Designing a minibinder against a HicA family toxin

The target was a bacterial addiction module toxin of the HicA family.

Target sequence: MSDCSGRTGQELSRALEKIGFRVLRRRDEYLYLRHPDGRSTTVPTRDGERIGPGLLALILRDCELWRRQLAELL

Starting binder sequence: QKLKSYYFVLILFALRPFMREILEEMGNAGDEEAELKLMDIVEEVIEEIYKKSGSVDIEKVKERARRRIYSQ

A model of the two together, with the target as the first chain:
Amino acid sequence: MSDCSGRTGQELSRALEKIGFRVLRRRDEYLYLRHPDGRSTTVPTRDGERIGPGLLALILRDCELWRRQLAELL
Amino acid sequence: QKLKSYYFVLILFALRPFMREILEEMGNAGDEEAELKLMDIVEEVIEEIYKKSGSVDIEKVKERARRRIYSQ
């Protein structure tokens, strides 16, 4: 089993949008997302870049999600 | 040369406490427009330092960003 998440930033941002996050800022290199309750996170999106486990953990912490909850949204 | 997206995002994560501190100092906590403008400045500084040095020193980013923010 690969040690990379296998998910792109685009896939993550789409999953986060399903639970109320909205893209607040778009750049070629990343998306900045904000939830109405004040949570925010940053997701790298350049060139289909895949999210490594370390960055995924930071993003999940920002979003207050477990990996299983994110997996259900993908 | 452009900084790789993954590394750029990690730097932004590391700078979140600094950006929150600046917004609070300016009376702009919770102000999304001010937050986005601050992010513009911080990103510009990150790229300038990277182009000059080939690496990004967080403390140098903070110092230069403060100077740019408050020298207006």
């Amino acid at each position: 089993m690969s040690d990379c998440s296998g998910r792109t930033g685009q896939e993550l941002s789409r999953a986060l949008e399903k639970i109320g996050f909205r893209v607040l800022r778009r750049r070629d290199e990343y998306l900045y997302l904000r939830h109405p309750d004040g949570r925010s996170t940053t997701v790298p999106t350049r060139d289909g870049e895949r999210i490594g486990p370390g960055l995924l953990a930071l993003i999940l912490r920002d979003c207050e999600l477990w990996r299983r909850q994110l997996a259900e949204l993908l | 040369q452009k900084l790789k997206s993954y590394y750029f995002v990690l730097i932004l994560f590391a700078l979140r406490p600094f950006m929150r501190e600046i917004l609070e100092e300016m009376g702009n906590a919770g102000d999304e427009e001010a937050e986005l403008k601050l992010m513009d400045i911080v990103e510009e500084v990150i790229e300038e330092i990277y182009k000059k040095s080939g690496s990004v020193d967080i403390e140098k980013v903070k110092e230069r960003a403060r100077r740019r923010i408050y020298s207006q």

All effects on binding described here were estimated from modeled structures, and none has been tested by experiment.

The first trial, E35L in the binder's second helix, decreased predicted affinity. Glu35 had formed a salt bridge with the target's Arg34 and had both rested against and hydrogen bonded to its Tyr32. Leucine only grazed that tyrosine and could make neither polar interaction, which probably explained the loss. The starting design remained the incumbent, the best so far.

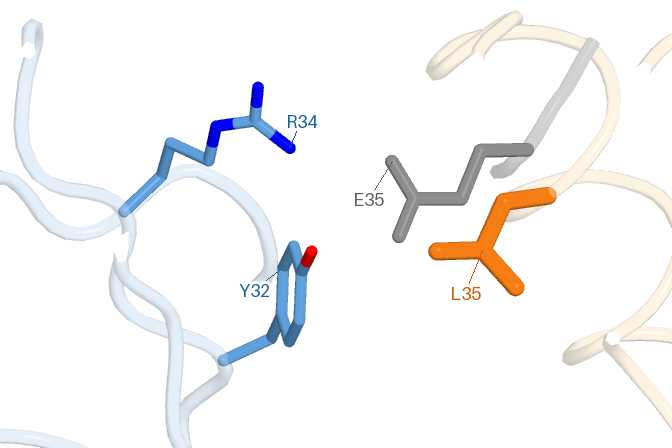
E35L beside target Tyr32 and Arg34, with the old side chain in gray, the new one in orange and target residues in blue. In every panel, a dashed line is a polar contact in that particular model; the discussion ignores those that don't recur across predictions.

E43D, farther along the same helix, outperformed the incumbent in silico. Like the glutamate before it, Asp43 formed salt bridges with the target's Arg25 and Arg27, and touched and hydrogen bonded to its Tyr30. It also lay against Arg27, suggesting that an acid one carbon shorter fitted this basic patch more snugly. The change was carried forward.

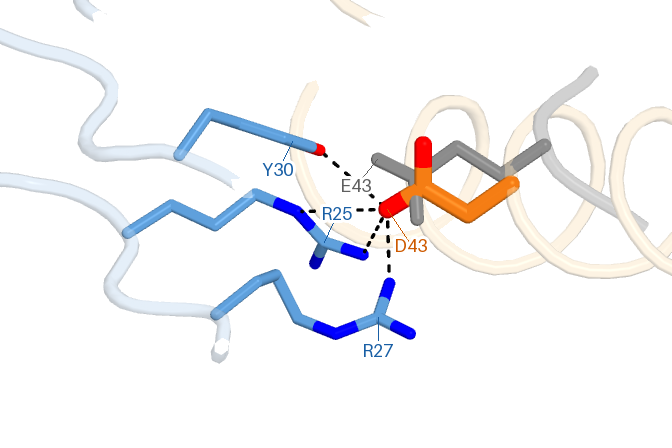
E43D with target Arg25, Arg27 and Tyr30.

With M39F, also in the second helix, predicted affinity fell sharply. Methionine and phenylalanine both sat against the target's Arg25, Tyr30 and Tyr32, so the contacts did not explain the drop. A rigid ring may have fitted less comfortably than a flexible chain. Met39 stayed.

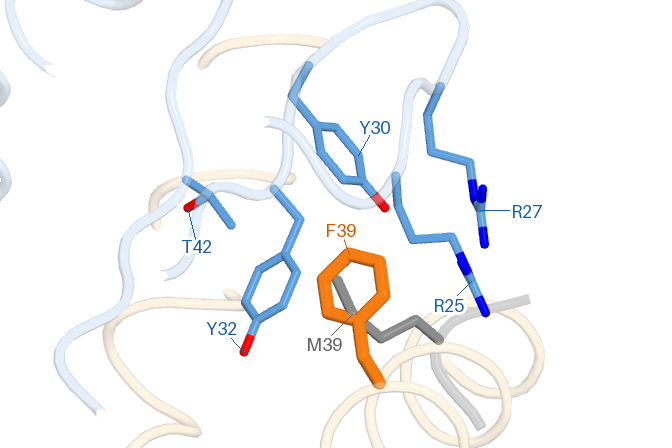
M39F among target Arg25, Arg27, Tyr30, Tyr32 and Thr42.

F8Y, in the binder's first helix, was predicted to be harmless. Tyrosine leaned on the target's Glu29 and Tyr30 just as phenylalanine had, and its added hydroxyl found no hydrogen bond across the interface. The incumbent kept Phe8.

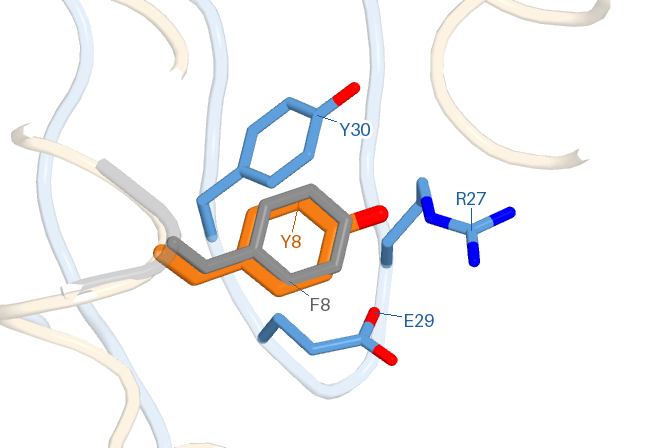
F8Y near target Arg27, Glu29 and Tyr30.

L10V, in the same helix, left predicted affinity about where it was. Leu10 had only brushed the target's Leu55 and Leu58, and the shorter valine made no lasting contact. There seemed to be little to lose here, and the change was not adopted.

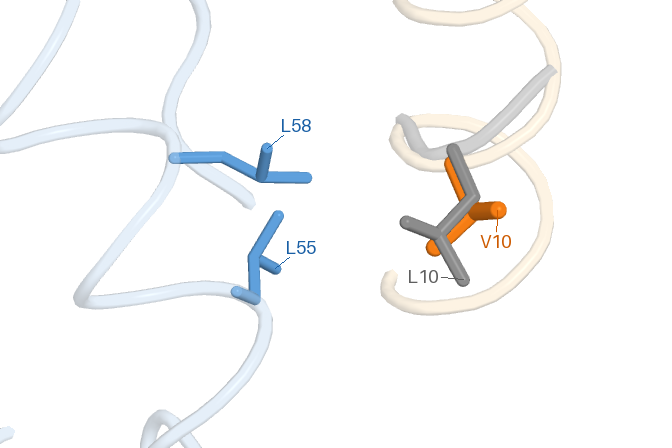
L10V with target Leu55 and Leu58.

D43Y underperformed the incumbent in silico and was dropped. From the second helix, the tyrosine lay against the target's Arg27, Glu29 and Tyr30 and hydrogen bonded to Glu29. However, it gave up aspartate's salt bridges to Arg25 and Arg27 and its hydrogen bond to Tyr30. A broad neutral ring was apparently a poor trade for a negative charge beside two arginines.

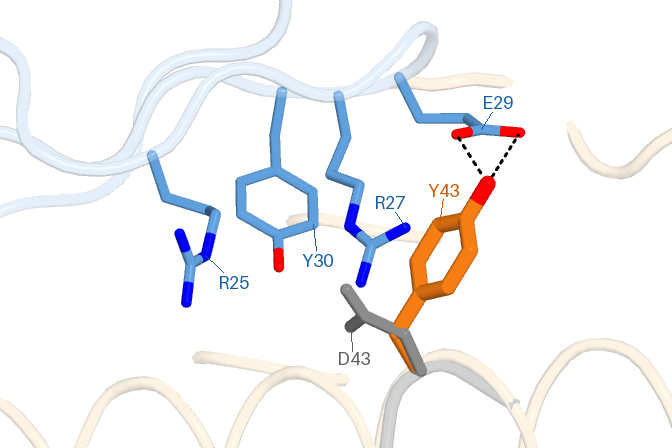
D43Y alongside target Arg25, Arg27, Glu29 and Tyr30.

By the model, F8V made the design neither more nor less likely to bind. The much smaller valine still reached the target's Glu29 and Tyr30 from the first helix, which suggested that this contact did not require an aromatic ring. The incumbent stood.

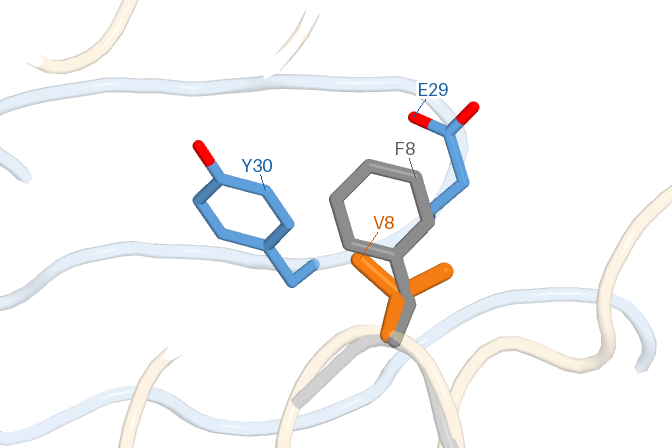
F8V beside target Glu29 and Tyr30.

K2Y, in the loop at the binder's amino terminus, was predicted to be neutral. Lys2 had made only glancing contact with the target's Arg46, whereas tyrosine settled against it. Aromatic rings often pair well with arginine, but this added contact brought no clear benefit, and Lys2 was retained.

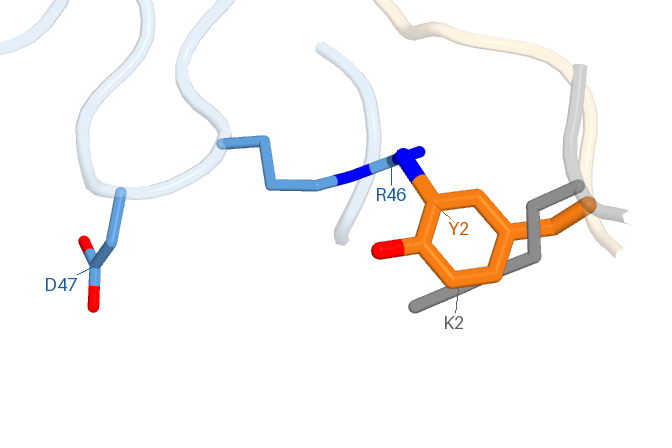
K2Y near target Arg46 and Asp47.

Predicted affinity also held steady with S5A, early in the first helix. Ser5 had hydrogen bonded to the target's Glu49 and to the backbone of its Glu29. Alanine lost both bonds and instead rested against Glu29 and Arg46. Hydrogen bonds that compete with water can be worth little overall, which may be why the exchange was even. Ser5 stayed.

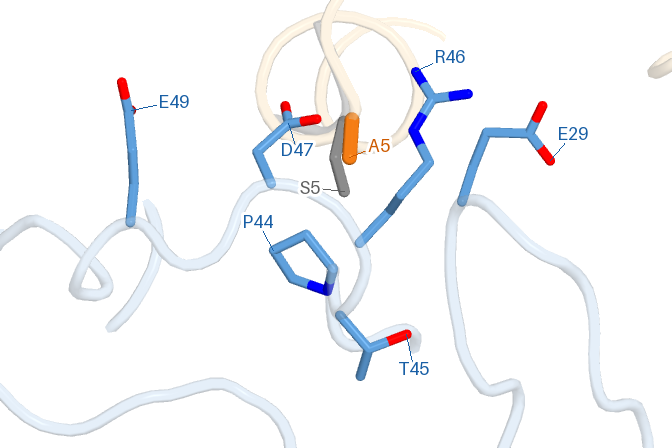
S5A among target Glu29, Pro44, Thr45, Arg46, Asp47 and Glu49.

R16I, later in the first helix, made the design much less likely to bind, by the model. Arg16 had formed a salt bridge with the target's Asp62, while isoleucine touched its Tyr32 and Thr41 instead. Along the same binder helix, Ser5 and Phe8 lost contacts with target Glu29, and Val9 lost its contact with target Leu55. The charge pair may therefore have helped seat the whole helix. The change was rejected.

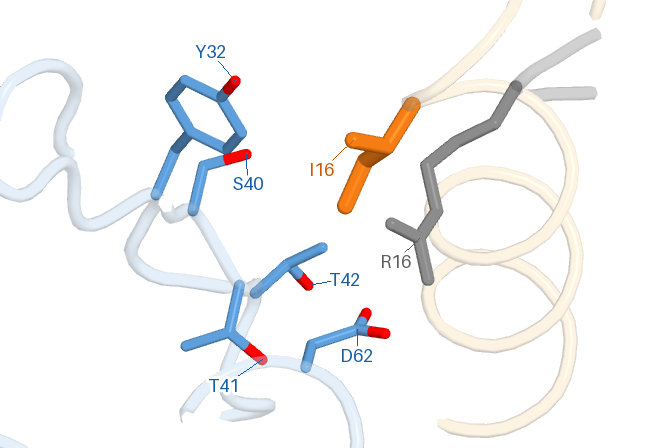
R16I with target Tyr32, Ser40, Thr41, Thr42 and Asp62.

E32A, in the second helix, was predicted to be very harmful. In the incumbent, Glu32 paired with the target's Arg22 and lay against its Leu24. Alanine kept neither interaction and touched only the target's Arg34. Removing both charge and reach from an arginine-rich region was the likely cost, and a new backbone hydrogen bond from binder Gly30 to that Arg34 did not make up for it. Glu32 was kept.

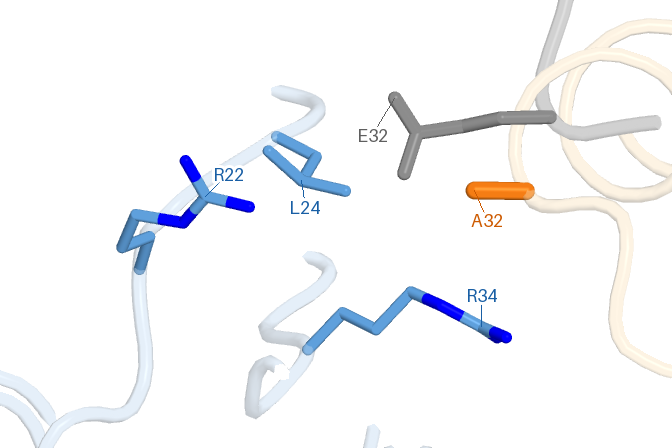
E32A beside target Arg22, Leu24 and Arg34.

F8W performed on a par with the incumbent in silico and was not taken up. Tryptophan met the same target residues, Glu29 and Tyr30, as phenylalanine, tyrosine and valine had. This first-helix position seemed to accept a wide range of sizes without rewarding extra bulk.

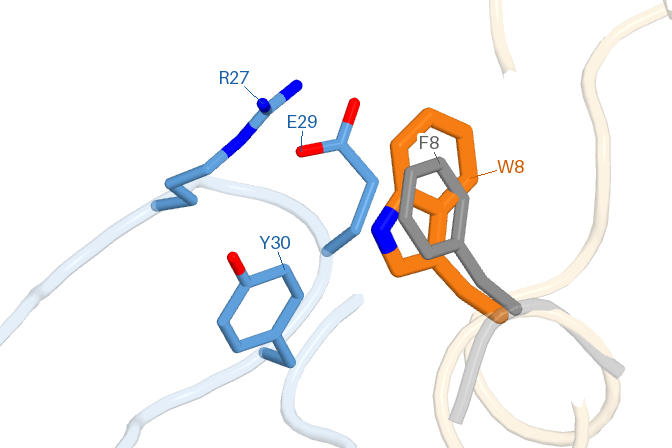
F8W near target Arg27, Glu29 and Tyr30.

L36W, in the second helix, caused a large decrease in predicted affinity. Leu36 had nestled against Leu24, Arg25 and Tyr32 on the target's strands, with its backbone hydrogen bonded to Arg25. Tryptophan retained only the Leu24 contact, and the binder's Glu32 lost its own contact with that leucine. The double ring was probably too large to let the helix lie close, and Leu36 remained.

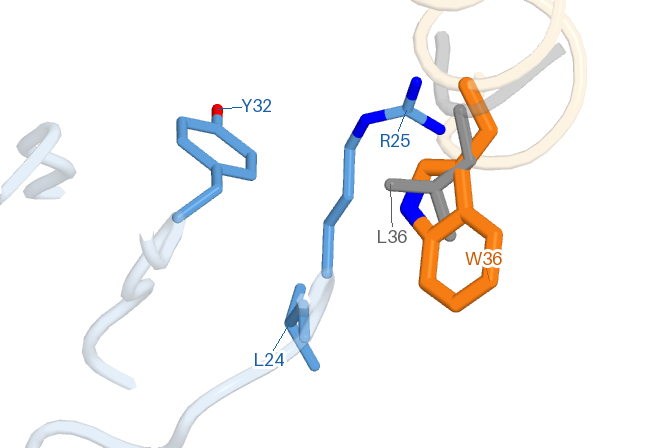
L36W with target Leu24, Arg25 and Tyr32.

D43N was predicted to be harmful and was discarded. Asparagine is nearly the same shape as aspartate, and it preserved the contacts with the target's Arg27 and Tyr30, including the hydrogen bond to the tyrosine. Being neutral, it lost the salt bridges to Arg25 and Arg27. Together with D43Y, this pointed to charge as the valuable feature, although both changes also cost binder Met39 its contact with target Arg25.

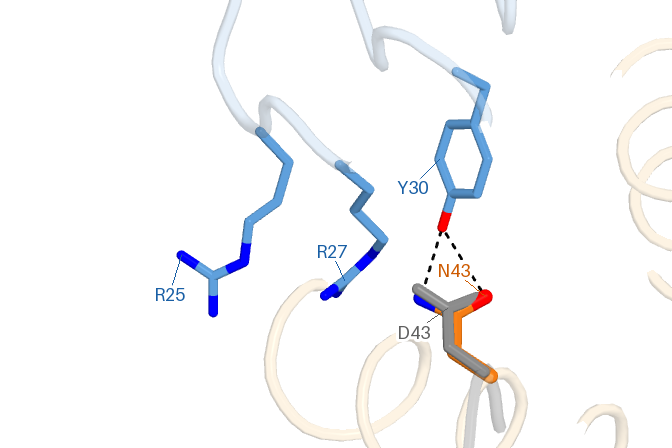
D43N alongside target Arg25, Arg27 and Tyr30.

Y6N, in the first helix, increased predicted affinity. In the incumbent, Tyr6 had only skimmed the target's Pro44, Glu49 and Leu55. Asn6 hydrogen bonded to Glu49 through both its backbone and its side chain, bonded to the backbone of target Arg50 and Gly52, and rested on Leu55. A small amide can both donate and accept hydrogen bonds, which probably suited this target loop better than a bulky ring. Nearby, binder Ser5 gained a contact with target Arg46 while losing its bond to Glu29, and binder Leu10 settled against target Leu55. This design became the incumbent.

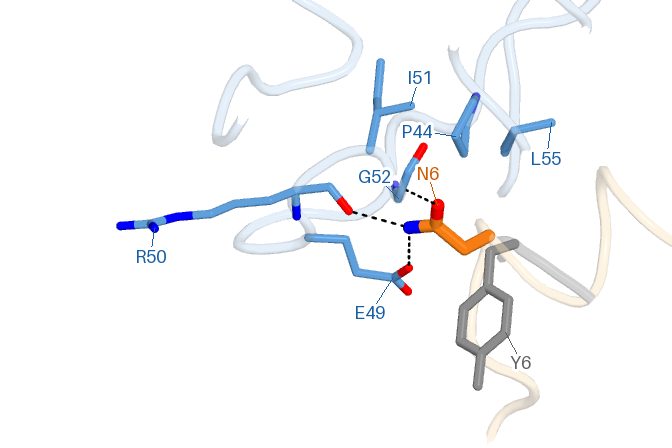
Y6N among target Pro44, Glu49, Arg50, Ile51, Gly52 and Leu55.

S53Y, far along the second helix, made no appreciable difference to predicted affinity. Neither serine nor tyrosine kept up any contact with the target, consistent with a position outside the interface. Ser53 was left in place.

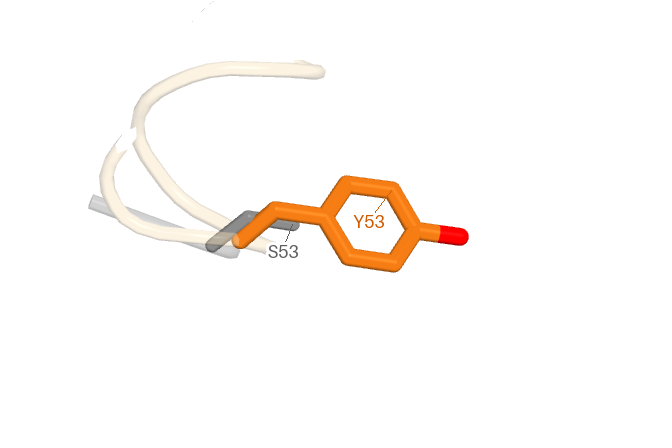
S53Y, with no target residue close enough to be drawn.

The best design overall carried E43D and Y6N. It far outperformed the starting binder in silico, and its interface was modeled with confidence.

Final binder sequence: QKLKSNYFVLILFALRPFMREILEEMGNAGDEEAELKLMDIVDEVIEEIYKKSGSVDIEKVKERARRRIYSQ

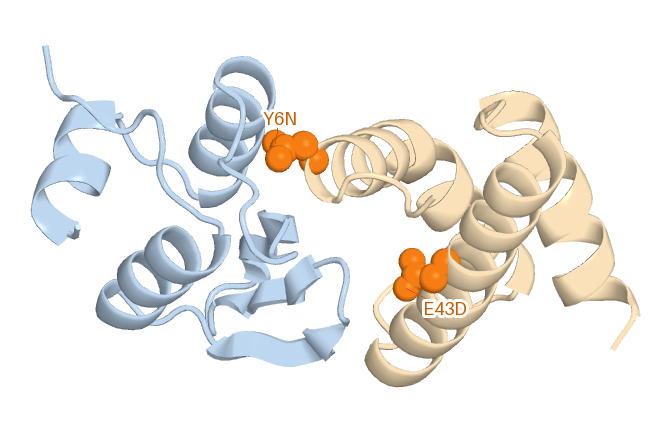
The whole final complex, with the target in pale blue, the binder in pale orange and the side chains changed by Y6N and E43D as orange spheres.

For this target, the predictions favored a helix that presented acidic side chains to the arginine-rich strands. On the binder, that meant Glu32 near the target's Arg22 and Arg34, Glu35 at its Tyr32 and Arg34, and a short acid, Asp43, at its Arg25 and Arg27. Between those acids, the binder's Leu36 and Met39 covered the target's Leu24, Arg25, Tyr30 and Tyr32, and both were strongly preferred to the aromatic replacements tried.

On the binder's first helix, the predictions favored a positive Arg16 opposite target Asp62 and a small, polar Asn6 against the target loop from Glu49 to Gly52. The binder's Val9, Leu12 and Phe13 supplied hydrophobic contacts and its Asp40 another salt bridge, though none of these was varied. Binder positions 2, 5, 8, 10 and 53 tolerated the changes tried without benefiting. The changes to avoid, by the model, were removing the charge at binder position 16, 32, 35 or 43 and placing a large ring at 36 or 39.